Designing a nanobody against a RelE/ParE family toxin

The target, a bacterial type II toxin-antitoxin system toxin of the RelE/ParE family: MNHHILFTPQALEDLAQLDTPVAKRIIEKIQWLAEHLDQIQPETLTGAFANLYKLRVGHWRILYTIDAAQSQLTIHVIAHRRNVYKT

The starting binder, a nanobody: QVQLQESGGGLVQAGGSLRLSCAASGSISGMFQMTWYRQAPGKQREWVATMDSYGGLLYASSVEGRFTLSRDNAKNTVYLQMNSLKPEDTAVYYCNLLDKRGFYWGQGTQVTVSS

Here is the predicted structure of the unmutated complex.
Amino acid sequence: MNHHILFTPQALEDLAQLDTPVAKRIIEKIQWLAEHLDQIQPETLTGAFANLYKLRVGHWRILYTIDAAQSQLTIHVIAHRRNVYKT
Amino acid sequence: QVQLQESGGGLVQAGGSLRLSCAASGSISGMFQMTWYRQAPGKQREWVATMDSYGGLLYASSVEGRFTLSRDNAKNTVYLQMNSLKPEDTAVYYCNLLDKRGFYWGQGTQVTVSS
């Protein structure tokens, strides 16, 4: 099942602050996630809301939600790993 | 390269309506997101509304219920229908596209709402 991708205003700002090669790798992995979501077990954010998941791309973490009824993947935050759990 | 052209701005009295257009020329990837931003004099640019390539939508709370996004895929054009305009909606409105290659910006179109 292929999910369509929506970036929130925060996620758009997060992407705009990244170096172009890093942003491109993250976008490519998000596209891969949307295409393969039915083949993986999404990782929930520890101590976070039950419906919030994370995707790892190098040192970066992408926080997202899934709306199965609309086949939509919503990207909320793109942050360095140190800012996701302990900051 | 993608080029974006906004149009449809102008002067309108409070309570009135305008429809902005953002036309994209060039090749767009299958994944993209079109976003309207606005910037009033002396203020930072703020996001207004966004649409993904499949029609997923988000609106800023200040415009929800008054502004509506739509798209004409045949023309590669996104529209922002602005109803019940208020003086605080006065700004330059910018169209933005995100796709696999990065961000693209239009030049902006002025919207002025008189009381």

The site spans target strand residues H4, I5, L6, F7 and Q72, loop residues N2 and P9, and helical residues L12, E13, L15, A16, K24, I27 and Q31. Both chains are numbered sequentially, without an antibody numbering scheme. Every structure and binding outcome here is a computational prediction, and none has been measured. Each candidate is made from the best design so far and compared with it.

What happens when the starting binder receives Y54->H in CDR2 along with L98->V and F103->W in CDR3?

Result: Predicted binding is weaker. Position 54 leaves target H4 and only grazes Q72, while V98 keeps target F7 but loses L15. W103 trades target L12 and A16 for A23 and I27, retaining L15. The binder shifts, bringing its Y37 against target A16 and its W47 and T50 against L12. No single change can be blamed.

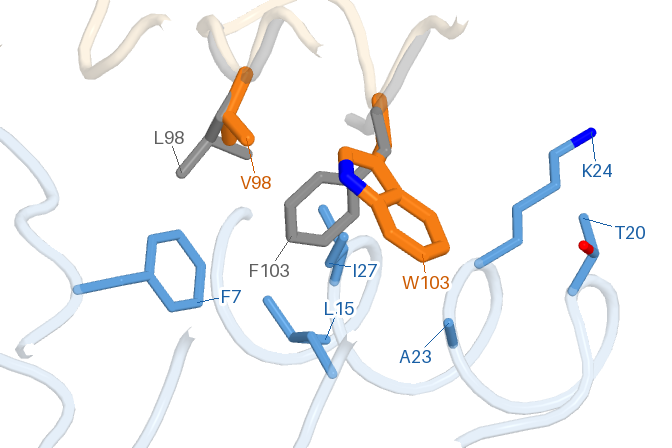
F103->W and L98->V near target F7, L15 and I27, with the old binder laid onto the new pose, old side chains gray, new ones orange and target residues blue. The close-ups each come from a single predicted structure, whose polar contacts are dashed; the description keeps to bonds found in a majority of the models.

How does Q33->F in CDR1 fare?

Result: The change is computed to be strongly unfavorable. Q33 lies against target F7 and hydrogen-bonds to its backbone, whereas the variant cannot be placed reliably. A phenylalanine side chain cannot make that bond, which probably helps anchor the binder.

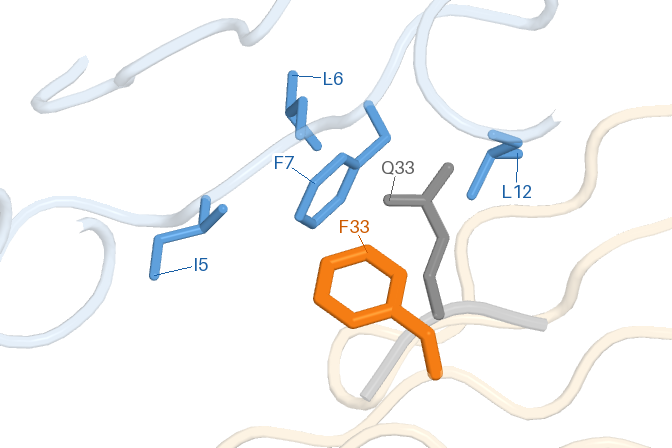
Q33->F with target I5, L6, F7 and L12.

What does L58->G do in CDR2?

Result: This candidate is expected to be a weaker binder. Glycine gives up the leucine's contact with target L6, and binder F103 loses target L12. Binder R45 gains a salt bridge to E13 and L98 reaches I27, but these apparently do not compensate.

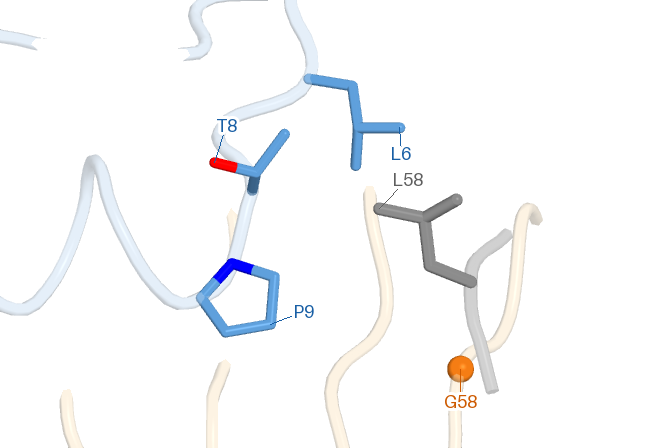
L58->G with target L6, T8 and P9.

What follows from T50->V, which swaps a CDR2 hydroxyl for a methyl?

Result: Predicted binding is weaker. Neither residue touches the target consistently, and elsewhere binder L58 gains target P9 and L98 gains I27. The contacts do not explain the decline.

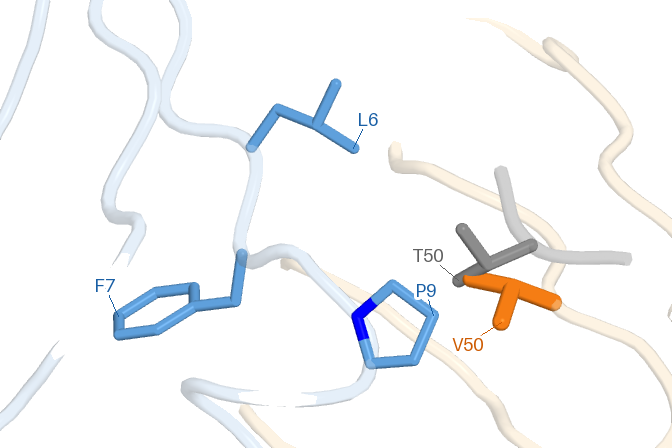
T50->V with target L6, F7 and P9.

What if M31->I in CDR1, Y54->S and L98->W are made together?

Result: The combination is computed to be strongly unfavorable, and no trustworthy binding position emerges. The original residues meet target Q31, H4, and the F7 and L15 pair, respectively. Tryptophan may crowd that pair, but its effect cannot be separated from the others.

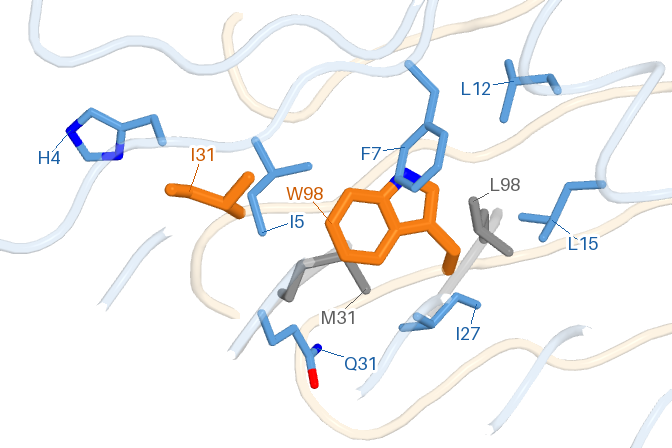
L98->W and M31->I with target I5, F7, L15 and Q31.

How does the binder respond to M31->K alone?

Result: Predicted binding is much weaker, with the binder's placement uncertain. M31 rests against target Q31, near the hydrophobic I5, F7 and I27. A charged amine may be costly to bury in those surroundings.

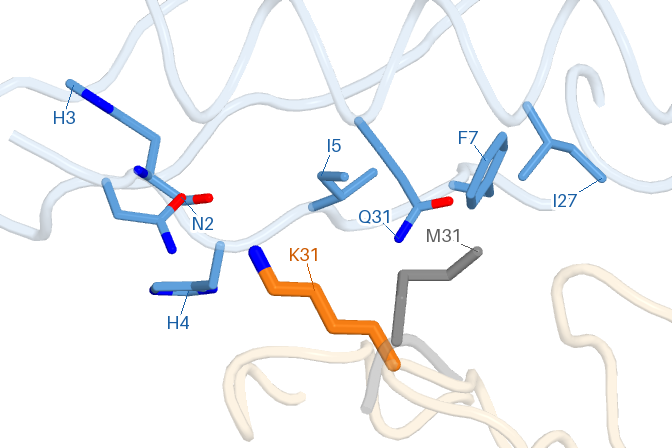
M31->K laid onto the earlier design's pose, with target I5, F7, I27 and Q31.

What is the effect of Y54->L?

Result: The change is computed to be unfavorable. Leucine loses the tyrosine's contact with target H4, and the binder moves. Its Q33 and Y37 now engage target L12, the latter through a hydrogen bond to the backbone, and its L58 reaches P9, while F103 loses L12. A purely aliphatic side chain may be a poor partner for the histidine.

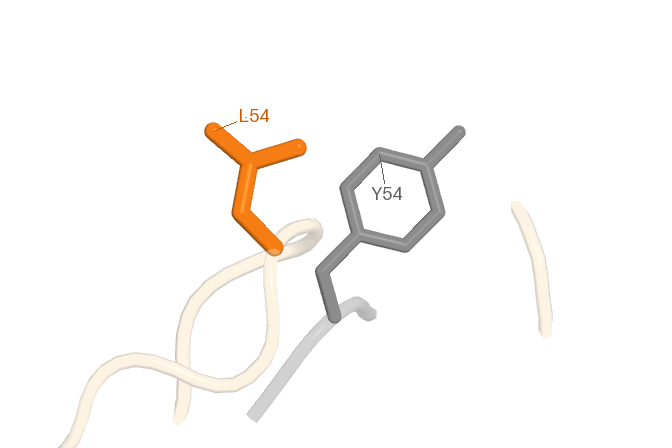
Y54->L with the old binder laid onto the new pose and no target residue close enough to draw.

What comes of lengthening a CDR2 side chain with D52->E?

Result: A much weaker binder is expected. D52 sits against target L6, but with glutamate the complex has no dependable arrangement. Since the charge is unchanged, the extra length is the likely problem, either beside the target strand or within the binder's loop.

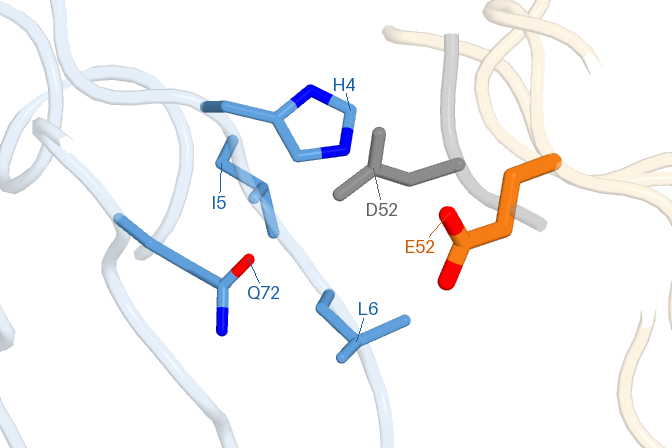
D52->E with target H4, I5, L6 and Q72.

How do M31->T, T35->F and D52->M perform together?

Result: Predicted binding is much weaker. The old residues touch target Q31, L12 (lightly) and L6, respectively, and the variant's position is unresolved. Another long residue at 52 fits the suspicion about length, although this combination cannot confirm it.

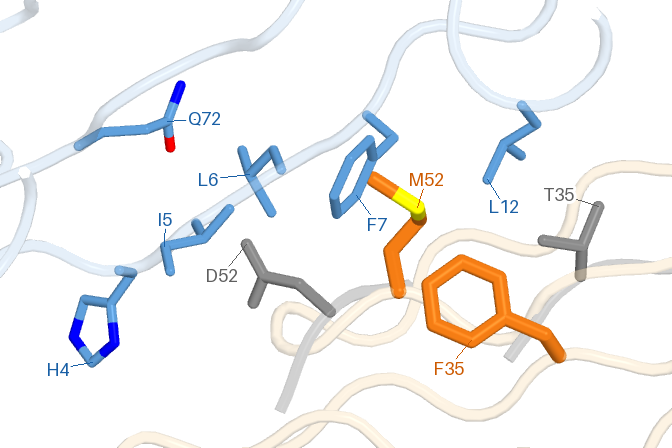
D52->M and T35->F with target L6, F7 and L12.

What about T35->W in CDR1 by itself?

Result: It is computed to be strongly unfavorable. Tryptophan presses against target L12, which threonine only brushes, and binder R45 forms a salt bridge with E13. However, binder D52 loses target L6. The large ring may prop the surfaces apart, so a fuller local contact need not improve the whole interface.

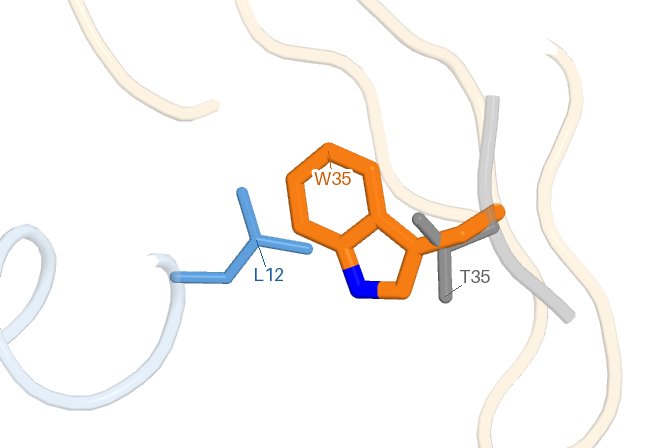
T35->W with target L12.

How does F103->N in CDR3 compare?

Result: This candidate is expected to bind much more weakly and has no reliable placement. F103 covers target L12, L15 and A16, a nonpolar helical patch. A small polar amide probably cannot replace the ring's hydrophobic burial.

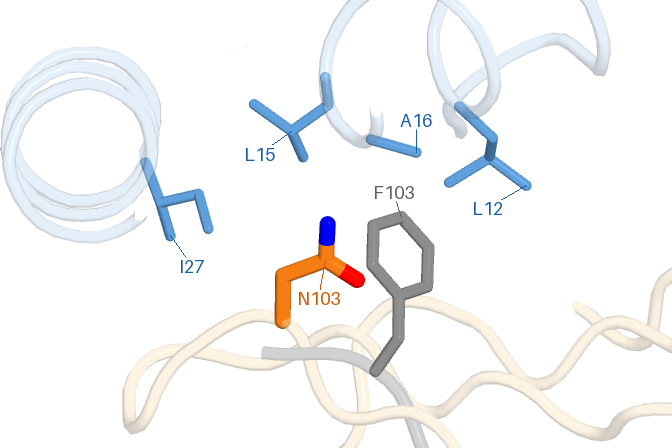
F103->N with target L12, L15, A16 and I27.

What happens with L58->I, L98->Y and F103->L combined?

Result: Predicted binding is much weaker, and the model cannot settle on a complex. The original residues cover target L6, F7, L12, L15 and A16. The replacements remain largely hydrophobic, suggesting that shape matters too, though the responsible change is unknown.

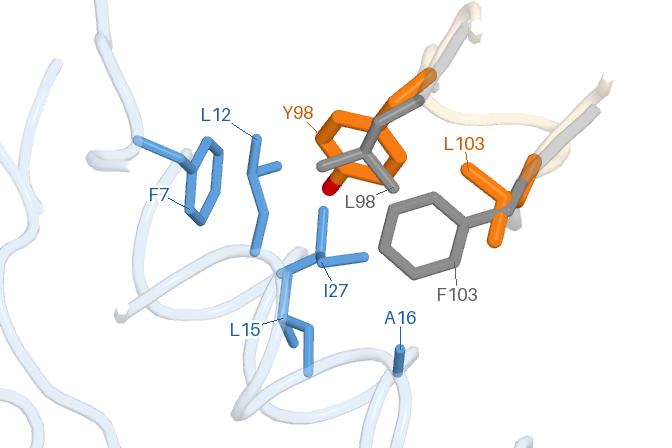
L98->Y and F103->L laid onto the earlier design's pose, with target F7, L12, L15 and A16.

What does R101->N do in CDR3?

Result: The change is computed to be favorable and is carried forward into the best design so far. Arginine has no persistent target contact, while asparagine lightly touches target K24. Removing a positive charge near that lysine plausibly relieves repulsion.

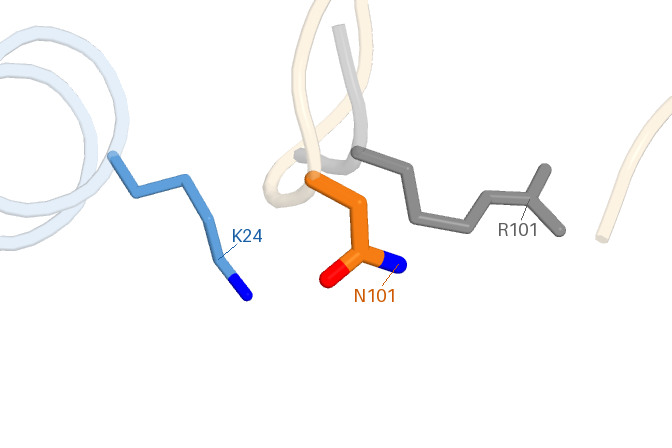
R101->N with target K24.

With N101 in place, what is the effect of the neighboring change K100->G?

Result: Predicted binding is stronger, and G100 is kept. Both residues only skim target K24, I27 and Q31, but CDR1 rearranges. Binder F32 leaves target I5 and I27, while M31 gains I5 and F7 and a backbone hydrogen bond with Q31. Losing another positive charge near K24 may help, as may the extra room and flexibility of glycine.

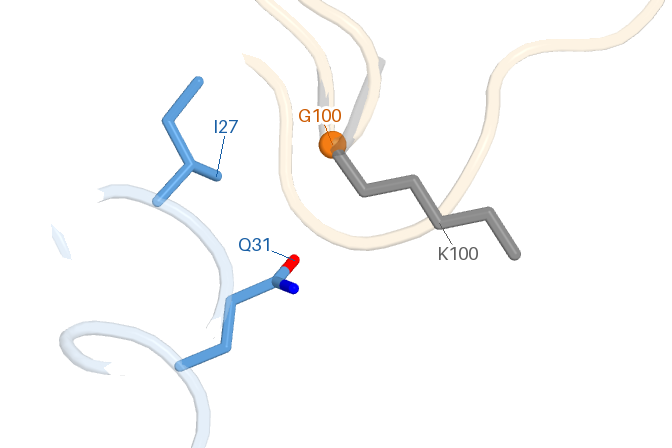
K100->G with target I27 and Q31.

How does T35->R fare in the binder carrying G100 and N101?

Result: It is expected to be a much weaker binder, with no credible placement. Threonine's light touch on target L12 gives way to a long, charged side chain. Every replacement tried here is bulky, which suggests that space is limited.

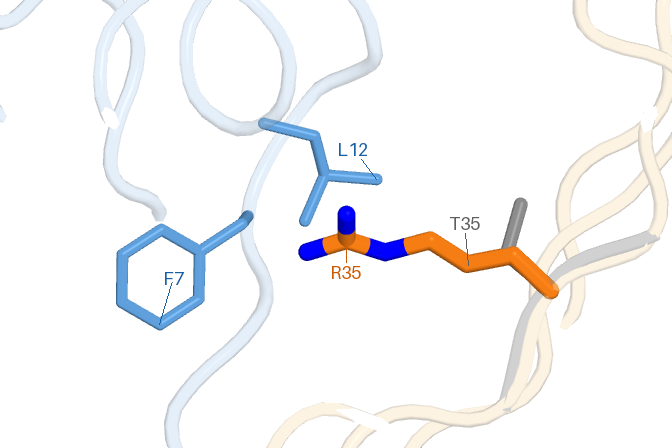
T35->R laid onto the earlier design's pose, with target F7 and L12.

What follows from L58->Q, L98->F and F103->W together?

Result: The set is computed to be strongly unfavorable. Position 58 moves from target L6 to P9. F98 keeps target F7 but trades L15 for I5 and Q31, and W103 leaves L12, L15 and A16 for A23, K24 and I27. As the binder shifts, its M31 loses target I5, F7 and the hydrogen bond with Q31, and meets H4. Binder Y37 and W47 take over A16 and L12. Both candidates containing W103 shift similarly, but neither isolates it.

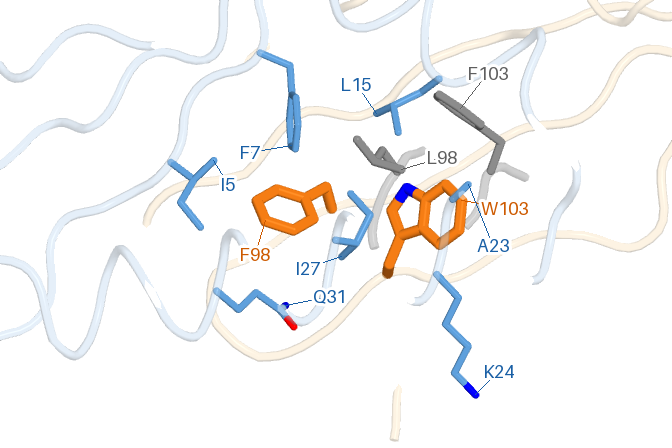
L98->F and F103->W with target F7, L15, K24 and I27.

What does Y54->N do in CDR2?

Result: Predicted binding is about the same, so Y54 stays. Asparagine preserves the contact with target H4 and adds a hydrogen bond to it, perhaps offsetting the lost ring. Taken with the leucine result, this suggests that staying engaged with H4 matters more than aromaticity.

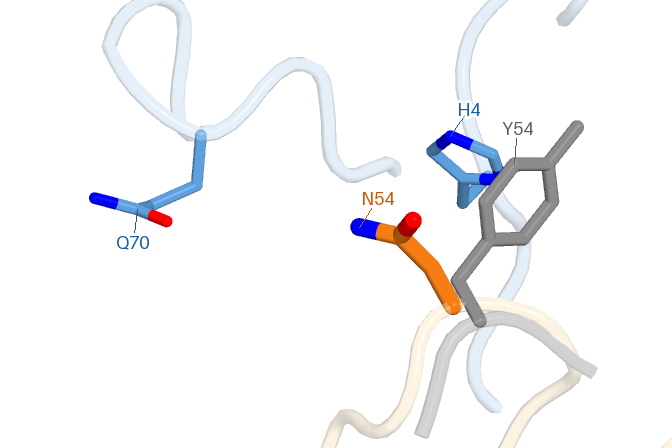
Y54->N with target H4 and Q70.

How does the CDR3 loop respond to G102->N?

Result: The change is computed to be strongly unfavorable, leaving the binder's position in doubt. G102 just grazes target I27. A side chain may not fit there, or the loop may need a backbone shape that glycine adopts most easily.

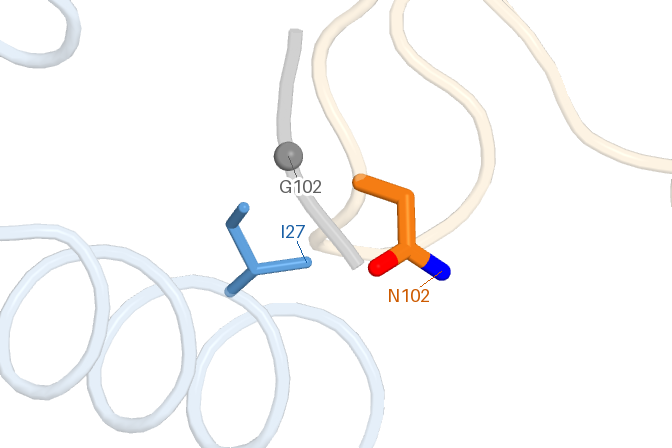
G102->N laid onto the earlier design's pose, with target I27.

What happens when M31->F and F32->I in CDR1 are combined with L58->Q?

Result: A stronger binder is expected, and all three changes are kept. F31 has no lasting target contact, giving up the methionine's hold on I5, F7 and Q31 and its backbone hydrogen bond. I32 now lies against those same target residues, whereas F32 was disengaged. Q58 only brushes target L6, so leucine is not essential at 58. The branched isoleucine may suit the I5 and F7 surface, but no change can be credited alone.

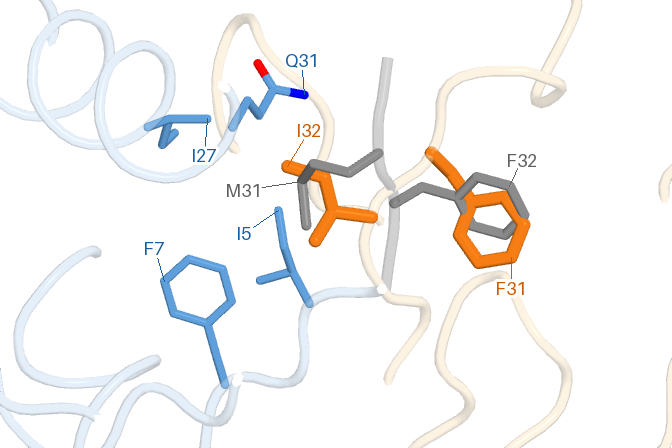
M31->F and F32->I with target I5, F7, I27 and Q31.

The best design overall carries M31->F, F32->I, L58->Q, K100->G and R101->N. Its predicted binding is much stronger than that of the starting binder, and its interface is modelled with confidence.

Its sequence is: QVQLQESGGGLVQAGGSLRLSCAASGSISGFIQMTWYRQAPGKQREWVATMDSYGGLQYASSVEGRFTLSRDNAKNTVYLQMNSLKPEDTAVYYCNLLDGNGFYWGQGTQVTVSS

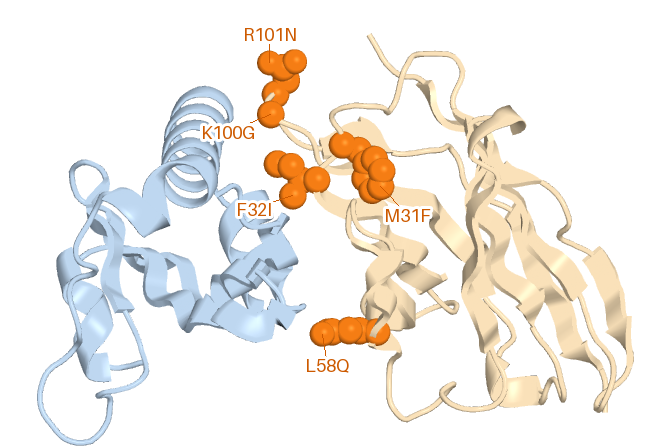
The whole final complex, with the target pale blue, the binder pale orange and the side chains that differ from the start as orange spheres.

Against this target, the predictions favor well-fitted hydrophobic contacts supported by polar anchors. Binder I32 covers target I5, F7 and Q31, L98 bridges F7 and L15, F103 covers L12, L15 and A16, and framework W47 rests on P9. Binder Q33 supplies an amide to the backbone of target F7, and the neutral N101 hydrogen-bonds to K24 in the final model. Position 54 does best with a residue that engages target H4, such as tyrosine or asparagine.

The predictions also favor keeping binder T35 and D52 short, T50 as threonine, and glycine at 100 and 102. They argue against positive charge at binder positions 31, 100 and 101, and against glycine at 58, phenylalanine at 33 or a small polar residue at 103. Larger rings at 98 and 103 also look unpromising, although they were tried only in combinations.